Biochemist: The target is 4-carboxymuconolactone decarboxylase from Actinomycetes: MNDRLALGLARQAELAGPDDRRRDTYARVARIAPDLPRLAIEFAWGDIHRRPGLDAARRELVVLGALIALGGVHAQIESHLDSALNAGLSPGELVEAIMQALPYAGFPRVFAAMDLACDVFERRGVVPARPPDMKE

The starting antibody Fv is: VH: QVQLVQSGAEVKKPGSSVKVSCKASGGDFKVYAYHWVRQAPGQGLEWMGEIITAMKRTDYNQRFKGRVTITADESTSTAYMELSSLRSEDTAVYYCARGLSPFFPRILGIWGQGTLVTVSS VL: DIVMTQTPLSLSVTPGQPASISCRSSQSLLASEGNTYLHWYLQKPGQSPQLLIYEVSYRASGVPDRFSGSGSGTDFTLKISRVEAEDVGVYYCMQAVKSPYTFGQGTKLEIK

Predicted structure:
């Protein structure tokens, strides 16, 4: 039996919270292009994200960096911020990951990603620790 | 062609447990949601819970207060529903149903034939 | 729990005439991603339920086009344009937006 879809679903579920509805968000697209969400889950999650040699948290940092630099993909950035938290990254680590993209992606894309992080943190009821005063 | 074949009727005493099986034909058992729905004689339908094996996800109707356990055996393509501490009110036909597709898991597209469980007082 | 209320609970129809069944939910069935998780099932006498209409208005495979669904938010309707003898049974609406998923009480359709 070819298990690529099952392996992709399993990997995605490892990084999902108890109320995660990401499969449901594909339902609209699946009505008109059922192969698109299937291929996305099989390839991105099943074939690539599952590779040994890099843990899930580090993979999510690379994914976030790429999505921020791409720009205009707010739903995907938000989804992967959730995955990163579920992989064990802290809100503070995610703020630093977004800051790290600034020299390479520029202010508009980094501000957009930071706004999305605010939305995710508020929805989950988490906040990063107050950063220290930089002028001290 | 996908079919869901359930185990046969059972007669049980109050306080005991019953485990109903639901064997799915066809491939890709792991990627579908499997639901359990019961129907007391002359009554409507009541959702009991669901399992999606690939996602290691189960969800239960809390009305059953932990008396229901839903499991699956991927090697035999079989879903199971176990109901413990049986009462006469649990007399019903128990249906398994499969999601319409992996991306429509909560649309009950294919139904088993039903299993009558009679709990005699 | 989301309460699903069907009206009427029983319906007796002359063959060839239309039928209409209403389903009202205690909360909106529109999910944040834009889908409305309202489904209709038919249970013919002595049979398991079968999927009829999903997500308000999409007919399941093999369902004749005399069946149609409509509605939004909390109010939904199943219509049969010309009732036939094979349509006898109990019709259930179901919500799948919030666990536990819940069904309406059922509407029994009979032929006069």
């Amino acid at each position: 039996m070819n298990d690529r879809l099952a392996l992709g679903l399993a990997r995605q579920a490892e990084l999902a919270g108890p109320d995660d509805r990401r499969r449901d968000t594909y339902a609209r697209v699946a009505r008109i292009a059922p192969d698109l969400p299937r291929l996305a889950i099989e390839f991105a999650w099943g074939d690539i994200h599952r590779r040994p040699g890099l843990d899930a948290a580090r993979r999510e940092l690379v994914v976030l960096g790429a999505l921020i630099a791409l720009g205009g993909v707010h739903a995907q950035i938000e989804s992967h911020l959730d995955s990163a938290l579920n992989a064990g990254l802290s809100p503070g680590e995610l703020v630093e990951a977004i800051m790290q993209a600034l020299p390479y992606a520029g202010f508009p894309r980094v501000f957009a990603a930071m706004d999305l992080a605010c939305d995710v943190f508020e929805r989950r009821g988490v906040v990063p620790a107050r950063p220290p005063d930089m002028k001290e | 062609q996908v079919q869901l074949v359930q185990s046969g009727a059972e007669v049980k005493k109050p306080g005991s447990s019953v485990k109903v099986s639901c064997k799915a034909s066809g491939g890709d058992f792991k990627v579908y949601a499997y639901h359990w729905v019961r129907q007391a004689p002359g009554q409507g339908l009541e959702w009991m819970g669901e399992i999606i094996t690939a996602m290691k996800r189960t969800d239960y109707n809390q009305r059953f207060k932990g008396r229901v356990t839903i499991t699956a055996d991927e090697s035999t393509s079989t879903a199971y529903m176990e109901l413990s501490s049986l009462r006469s009110e649990d007399t019903a036909v128990y249906y398994c149903a499969r999601g319409l597709s992996p991306f429509f898991p909560r649309i009950l597209g294919i139904w088993g034939q039903g299993t009558l469980v009679t709990v005699s007082s | 729990d989301i309460v699903m209320t069907q009206t009427p609970l029983s319906l007796s129809v002359t063959p060839g005439q239309p039928a209409s069944i209403s389903c009202r939910s205690s909360q909106s069935l529109l999910a944040s991603e834009g889908n409305t998780y309202l489904h209709w099932y038919l249970q013919k006498p002595g049979q398991s339920p079968q999927l009829l209409i999903y997500e308000v208005s999409y007919r399941a495979s093999g369902v004749p086009d005399r069946f149609s669904g409509s509605g939004s938010g909390t109010d939904f309707t199943l219509k049969i344009s010309r009732v036939e003898a094979e349509d006898v049974g109990v019709y259930y609406c179901m919500q799948a937006v919030k666990s536990p998923y819940t069904f309406g009480q059922g509407t029994k359709l009979e032929i006069k």

Where do they meet?

Structural biologist: Mostly on helices near the target's N-terminus. The heavy chain (HC) covers a patch including target Leu5, Ala6, Leu9 and Ile41, while the light chain (LC) faces Asp24, Arg28 and Arg31. Antibody residues carry HC or LC and are numbered sequentially along each chain; unprefixed residues are the target's. All structures and binding effects here come from a computer model, not from measurement.

Biochemist: What about threonine in place of HC Ala54, which touches Ala6, and asparagine in place of HC Arg106, which pairs with Asp24?

Structural biologist: They are predicted to be tolerated, without gain, so the start remains the working design. Threonine still touches Ala6. The salt bridge disappears, but LC Ser32 and LC Asn35 gain hydrogen bonds to Asp24, perhaps compensating.

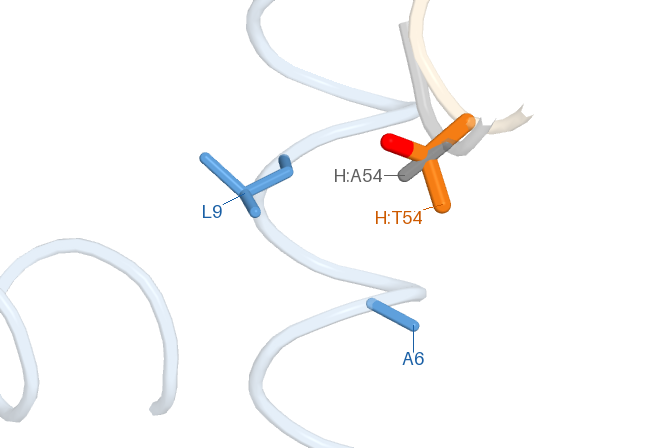
Threonine (orange) in place of HC Ala54 (gray), with target Ala6 and Leu9 (blue). These views use one predicted model apiece and draw its polar contacts as dashes; a bond that most other predictions lack is treated as absent in the text.

Biochemist: And tyrosine in place of LC Glu33, which lies against Asp24 in CDR-L1?

Structural biologist: That is a better predicted binder and becomes the working design. Tyrosine contacts Arg21, Asp24 and Thr25, with a backbone hydrogen bond to Arg28. LC Ser32 engages Asp24 as HC Arg106 lets go. Reduced charge repulsion or broader packing may help in this setting.

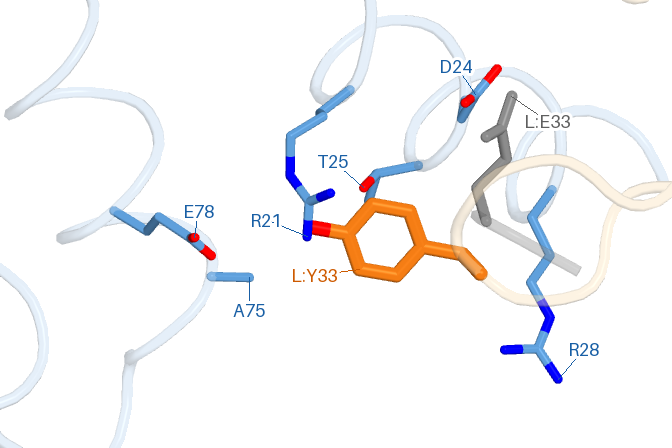
Tyrosine in place of LC Glu33, with target Arg21, Asp24, Thr25 and Arg28.

Biochemist: Suppose we have histidine in place of LC Ala31, which grazes Asp24, and glutamate in place of LC Tyr58, which rests on Arg31?

Structural biologist: A large predicted loss. Histidine hydrogen-bonds to Asp24 and glutamate forms a salt bridge with Arg31, but LC Ser32 loses Asp24, and HC Arg57 nears the similarly charged Arg23. Those costs may outweigh the new bonds.

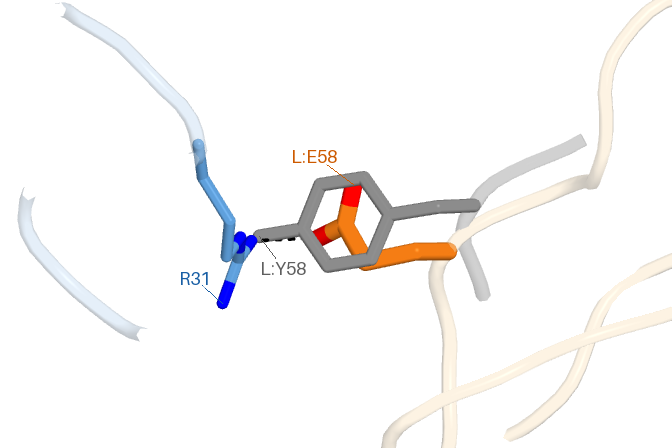
Glutamate in place of LC Tyr58, with target Arg31.

Biochemist: HC Lys30 now touches Ala6, and HC Phe104 in CDR-H3 covers Ala27, Ala30 and Arg31. What about arginine in place of the lysine and glutamine in place of the phenylalanine?

Structural biologist: Together they are expected to help, and both are kept. Arginine retains Ala6 and pairs with Asp3, while glutamine keeps both alanines but leaves Arg31. HC Arg106 regains its bridge to Asp24, and HC Phe103 reaches Leu5. The added charge pairs may be responsible, though neither edit can be credited alone.

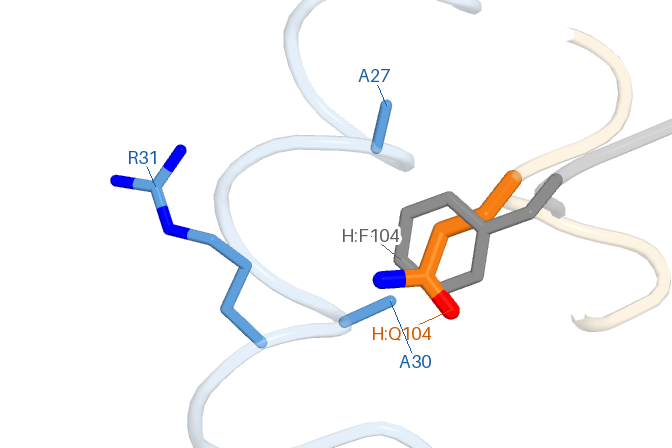
Glutamine in place of HC Phe104, with target Ala27, Ala30 and Arg31.

Biochemist: How about leucine in place of HC Asp28, which contacts Met1, and alanine in place of LC Tyr37, which lies against Asp24 and hydrogen-bonds to it?

Structural biologist: This design is far less likely to bind, by the model. It cannot be placed reliably on the target, so there are no new contacts to interpret. Alanine cannot supply tyrosine's hydrogen bond, which is one possible cause.

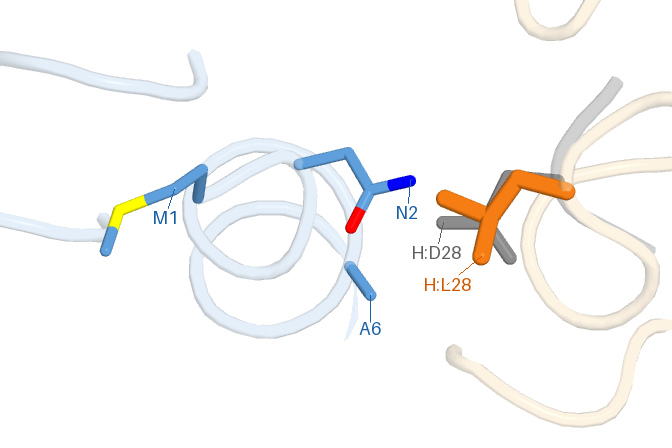
Leucine in place of HC Asp28, with target Met1, Asn2 and Ala6.

Biochemist: And valine in place of that same HC Asp28 beside Met1, with leucine in place of LC Glu55, the salt-bridge partner of Arg31?

Structural biologist: The pair is predicted to be very damaging. Valine touches Asn2, while leucine finds no lasting partner. Losing the bridge to Arg31 plausibly matters, but so might removing the aspartate.

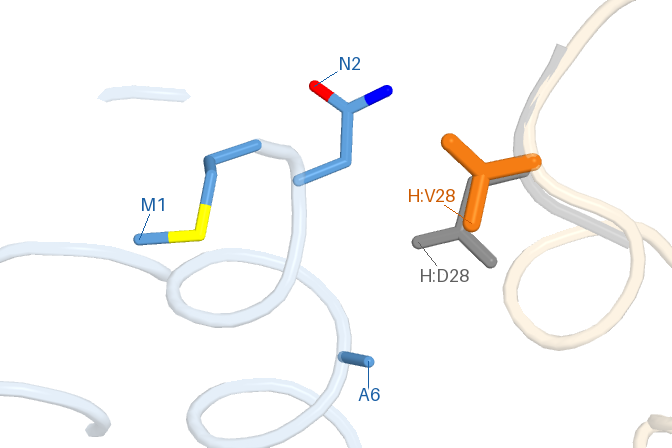
Valine in place of HC Asp28, with target Met1, Asn2 and Ala6.

Biochemist: LC Ser32 hydrogen-bonds to Arg21 and Asp24. What does arginine do in its place?

Structural biologist: Predicted binding is about unchanged, so serine stays. Arginine reaches Glu78 for a salt bridge but sits near Arg21 and Arg123, so attraction and repulsion may cancel.

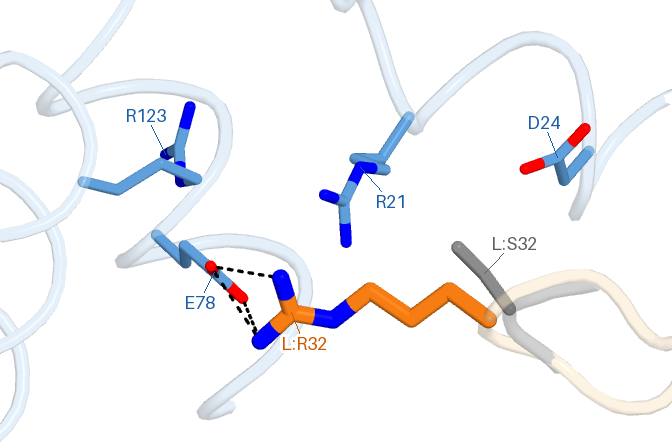
Arginine in place of LC Ser32, with target Arg21, Asp24, Glu78 and Arg123.

Biochemist: Consider leucine in place of HC Thr58, which has no stable target contact, and glutamate in place of LC Tyr33, which touches Arg21, Asp24, Thr25 and Ala75.

Structural biologist: That brings a predicted gain, and both edits enter the working design. The restored glutamate keeps the backbone bond to Arg28 and forms a salt bridge with Arg21, absent at the start. Since tyrosine was favored earlier, the preference may depend on the surrounding residues. Alternatively, HC Leu58 may help indirectly, although it makes no lasting contact.

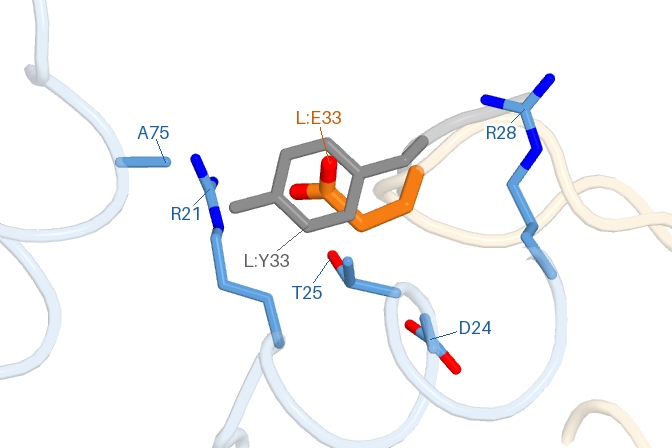
Glutamate in place of LC Tyr33, with target Arg21, Asp24, Thr25 and Arg28.

Biochemist: What happens with alanine in place of HC Arg30 and glutamine in place of LC Glu55? The old residues pair with Asp3 and Arg31, respectively.

Structural biologist: The result is a much poorer predicted binder. Alanine loses both Asp3 and Ala6, and glutamine offers Arg31 only a hydrogen bond. Removing two salt bridges probably explains it, though their shares cannot be separated.

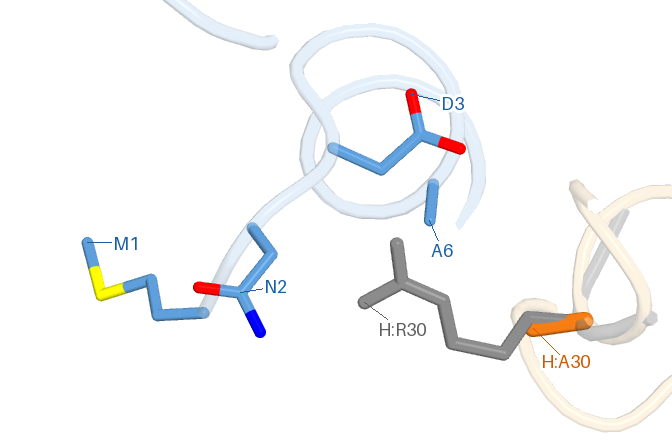
Alanine in place of HC Arg30, with target Met1, Asn2, Asp3 and Ala6.

Biochemist: Take aspartate in place of HC Ala54, next to Ala6, and phenylalanine in place of LC Tyr58, against Arg31.

Structural biologist: They are expected to hurt badly. Phenylalanine keeps Arg31, and aspartate pairs with Arg23, but HC Met55 loses Leu9, HC Gln104 loses Ala27, and like charges approach elsewhere. A charge beside the nonpolar patch may shift the whole fit, and the missing tyrosine hydroxyl could also count.

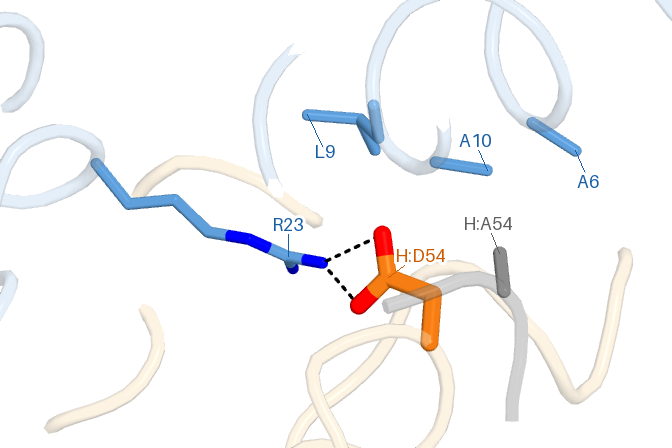
Aspartate in place of HC Ala54, with target Ala6, Leu9, Ala10 and Arg23.

Biochemist: What of leucine in place of HC Gln104, which touches Ala27 and Ala30, plus serine in place of LC Tyr37, bonded to Asp24?

Structural biologist: The predicted loss is large. Leucine keeps only Ala27, and serine has no steady partner. HC Arg106 and LC Ser32 also lose their bonds to Asp24, suggesting that the tyrosine supports a network there, though leucine may share the blame.

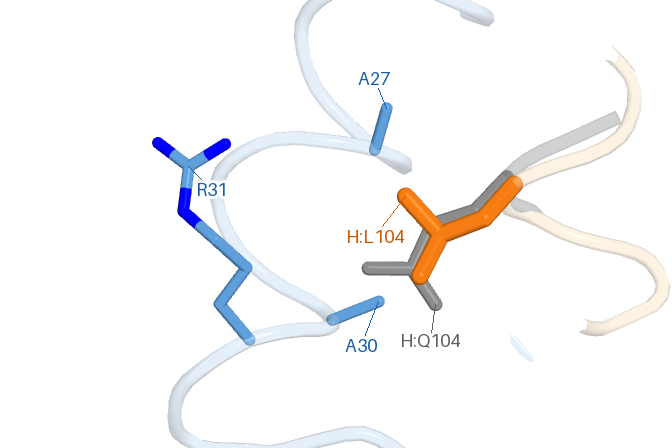
Leucine in place of HC Gln104, with target Ala27, Ala30 and Arg31.

Biochemist: HC Phe103 nestles among Leu5, Tyr26, Pro37, Arg38 and Ile41. How does histidine fare in its place?

Structural biologist: It is predicted to be damaging. Only the Pro37 and Arg38 contacts survive, so the smaller, more polar ring seems a poor match for this largely hydrophobic pocket.

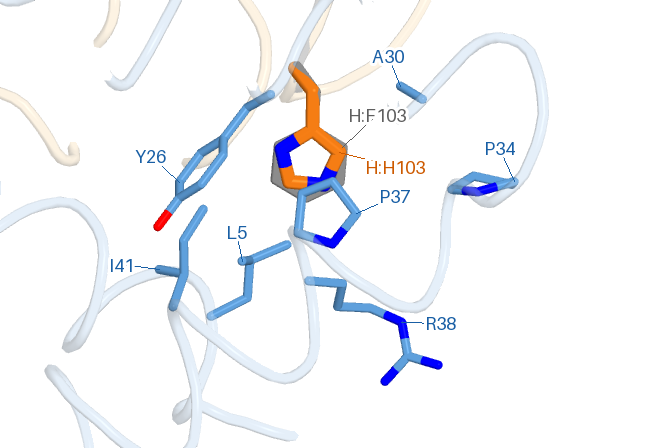
Histidine in place of HC Phe103, with target Leu5, Tyr26, Pro37, Arg38 and Ile41.

Biochemist: And valine in place of HC Pro102, which touches Leu5, with histidine in place of LC Tyr37, the partner of Asp24?

Structural biologist: By the model, that design is less likely to bind. Valine keeps Leu5, but histidine only brushes Asp24. HC Phe103 loses Leu5 and HC Gln104 leaves both alanines, so a shift in CDR-H3 may add to the cost of the lost hydrogen bond.

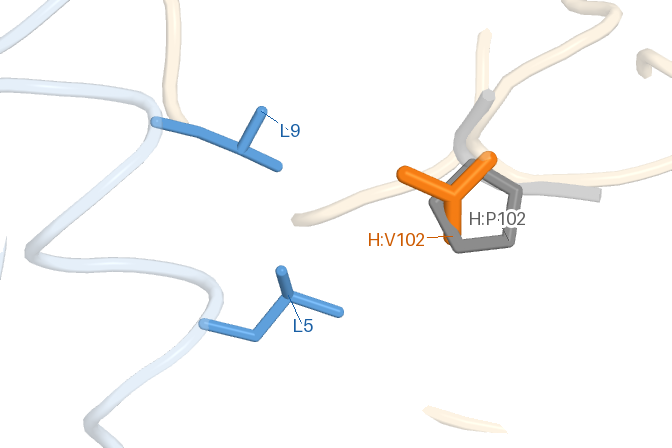
Valine in place of HC Pro102, with target Leu5 and Leu9.

Biochemist: What about methionine in place of HC Phe103 in that pocket, and aspartate in place of LC Tyr54, a framework residue against Arg31?

Structural biologist: They are predicted to be tolerated, with no advantage, and the working design stands. Methionine contacts Tyr26, Ala30, Pro37, Arg38 and Ile41, while aspartate forms a salt bridge with Arg31. The pocket may need hydrophobic bulk more than a ring, although one edit could be masking the other's cost.

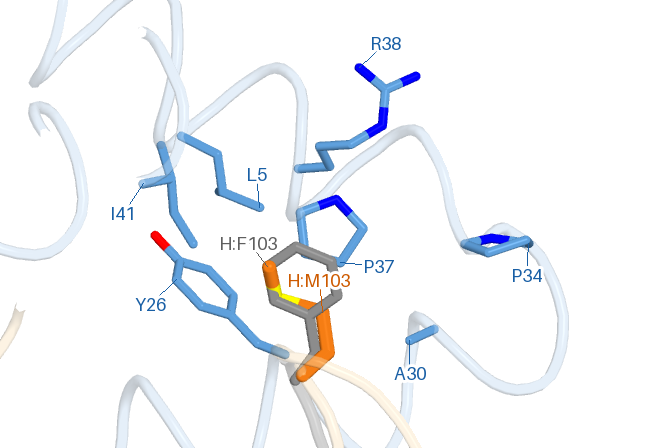
Methionine in place of HC Phe103, with target Tyr26, Ala30, Pro37, Arg38 and Ile41.

Biochemist: Which design comes out best overall?

Structural biologist: The one with arginine in place of HC Lys30, leucine in place of HC Thr58 and glutamine in place of HC Phe104, with LC Glu33 back as it began. It is a far better predicted binder than the start, and its interface is modelled with confidence.

Its sequence is: VH: QVQLVQSGAEVKKPGSSVKVSCKASGGDFRVYAYHWVRQAPGQGLEWMGEIITAMKRLDYNQRFKGRVTITADESTSTAYMELSSLRSEDTAVYYCARGLSPFQPRILGIWGQGTLVTVSS VL: DIVMTQTPLSLSVTPGQPASISCRSSQSLLASEGNTYLHWYLQKPGQSPQLLIYEVSYRASGVPDRFSGSGSGTDFTLKISRVEAEDVGVYYCMQAVKSPYTFGQGTKLEIK

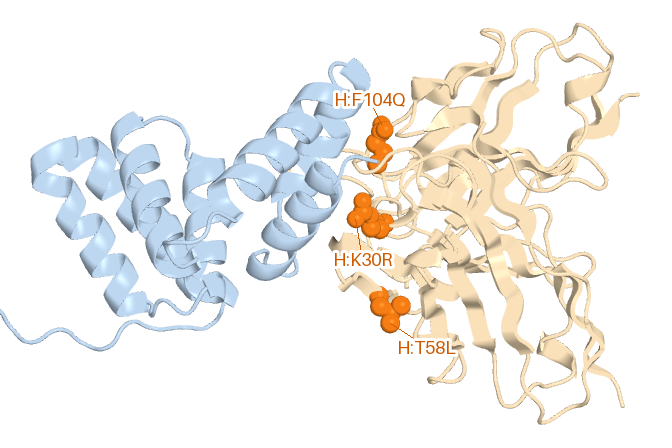
The whole final complex, with the target pale blue, the binder pale orange and side chains that differ from the start as orange spheres.

Biochemist: So what does this target want from a binder?

Structural biologist: The predictions favor hydrophobic packing flanked by matched charges. That means a bulky nonpolar side chain like HC Phe103 in the pocket, with HC Val31, HC Ala54, HC Met55 and HC Pro102 along the first helix. Around these, they favor HC Arg30 opposite Asp3, LC Glu55 opposite Arg31, and LC Tyr37 with HC Arg106 at Asp24. Whether glutamate or tyrosine suits LC position 33 may depend on context.

They disfavor histidine in the pocket. With less certainty, because those edits come in pairs, they also argue against shrinking LC Tyr37, neutralizing HC Asp28, HC Arg30 or LC Glu55, and putting acids in place of HC Ala54 or LC Tyr58. An extra salt bridge offers little expected benefit when the surrounding contacts suffer.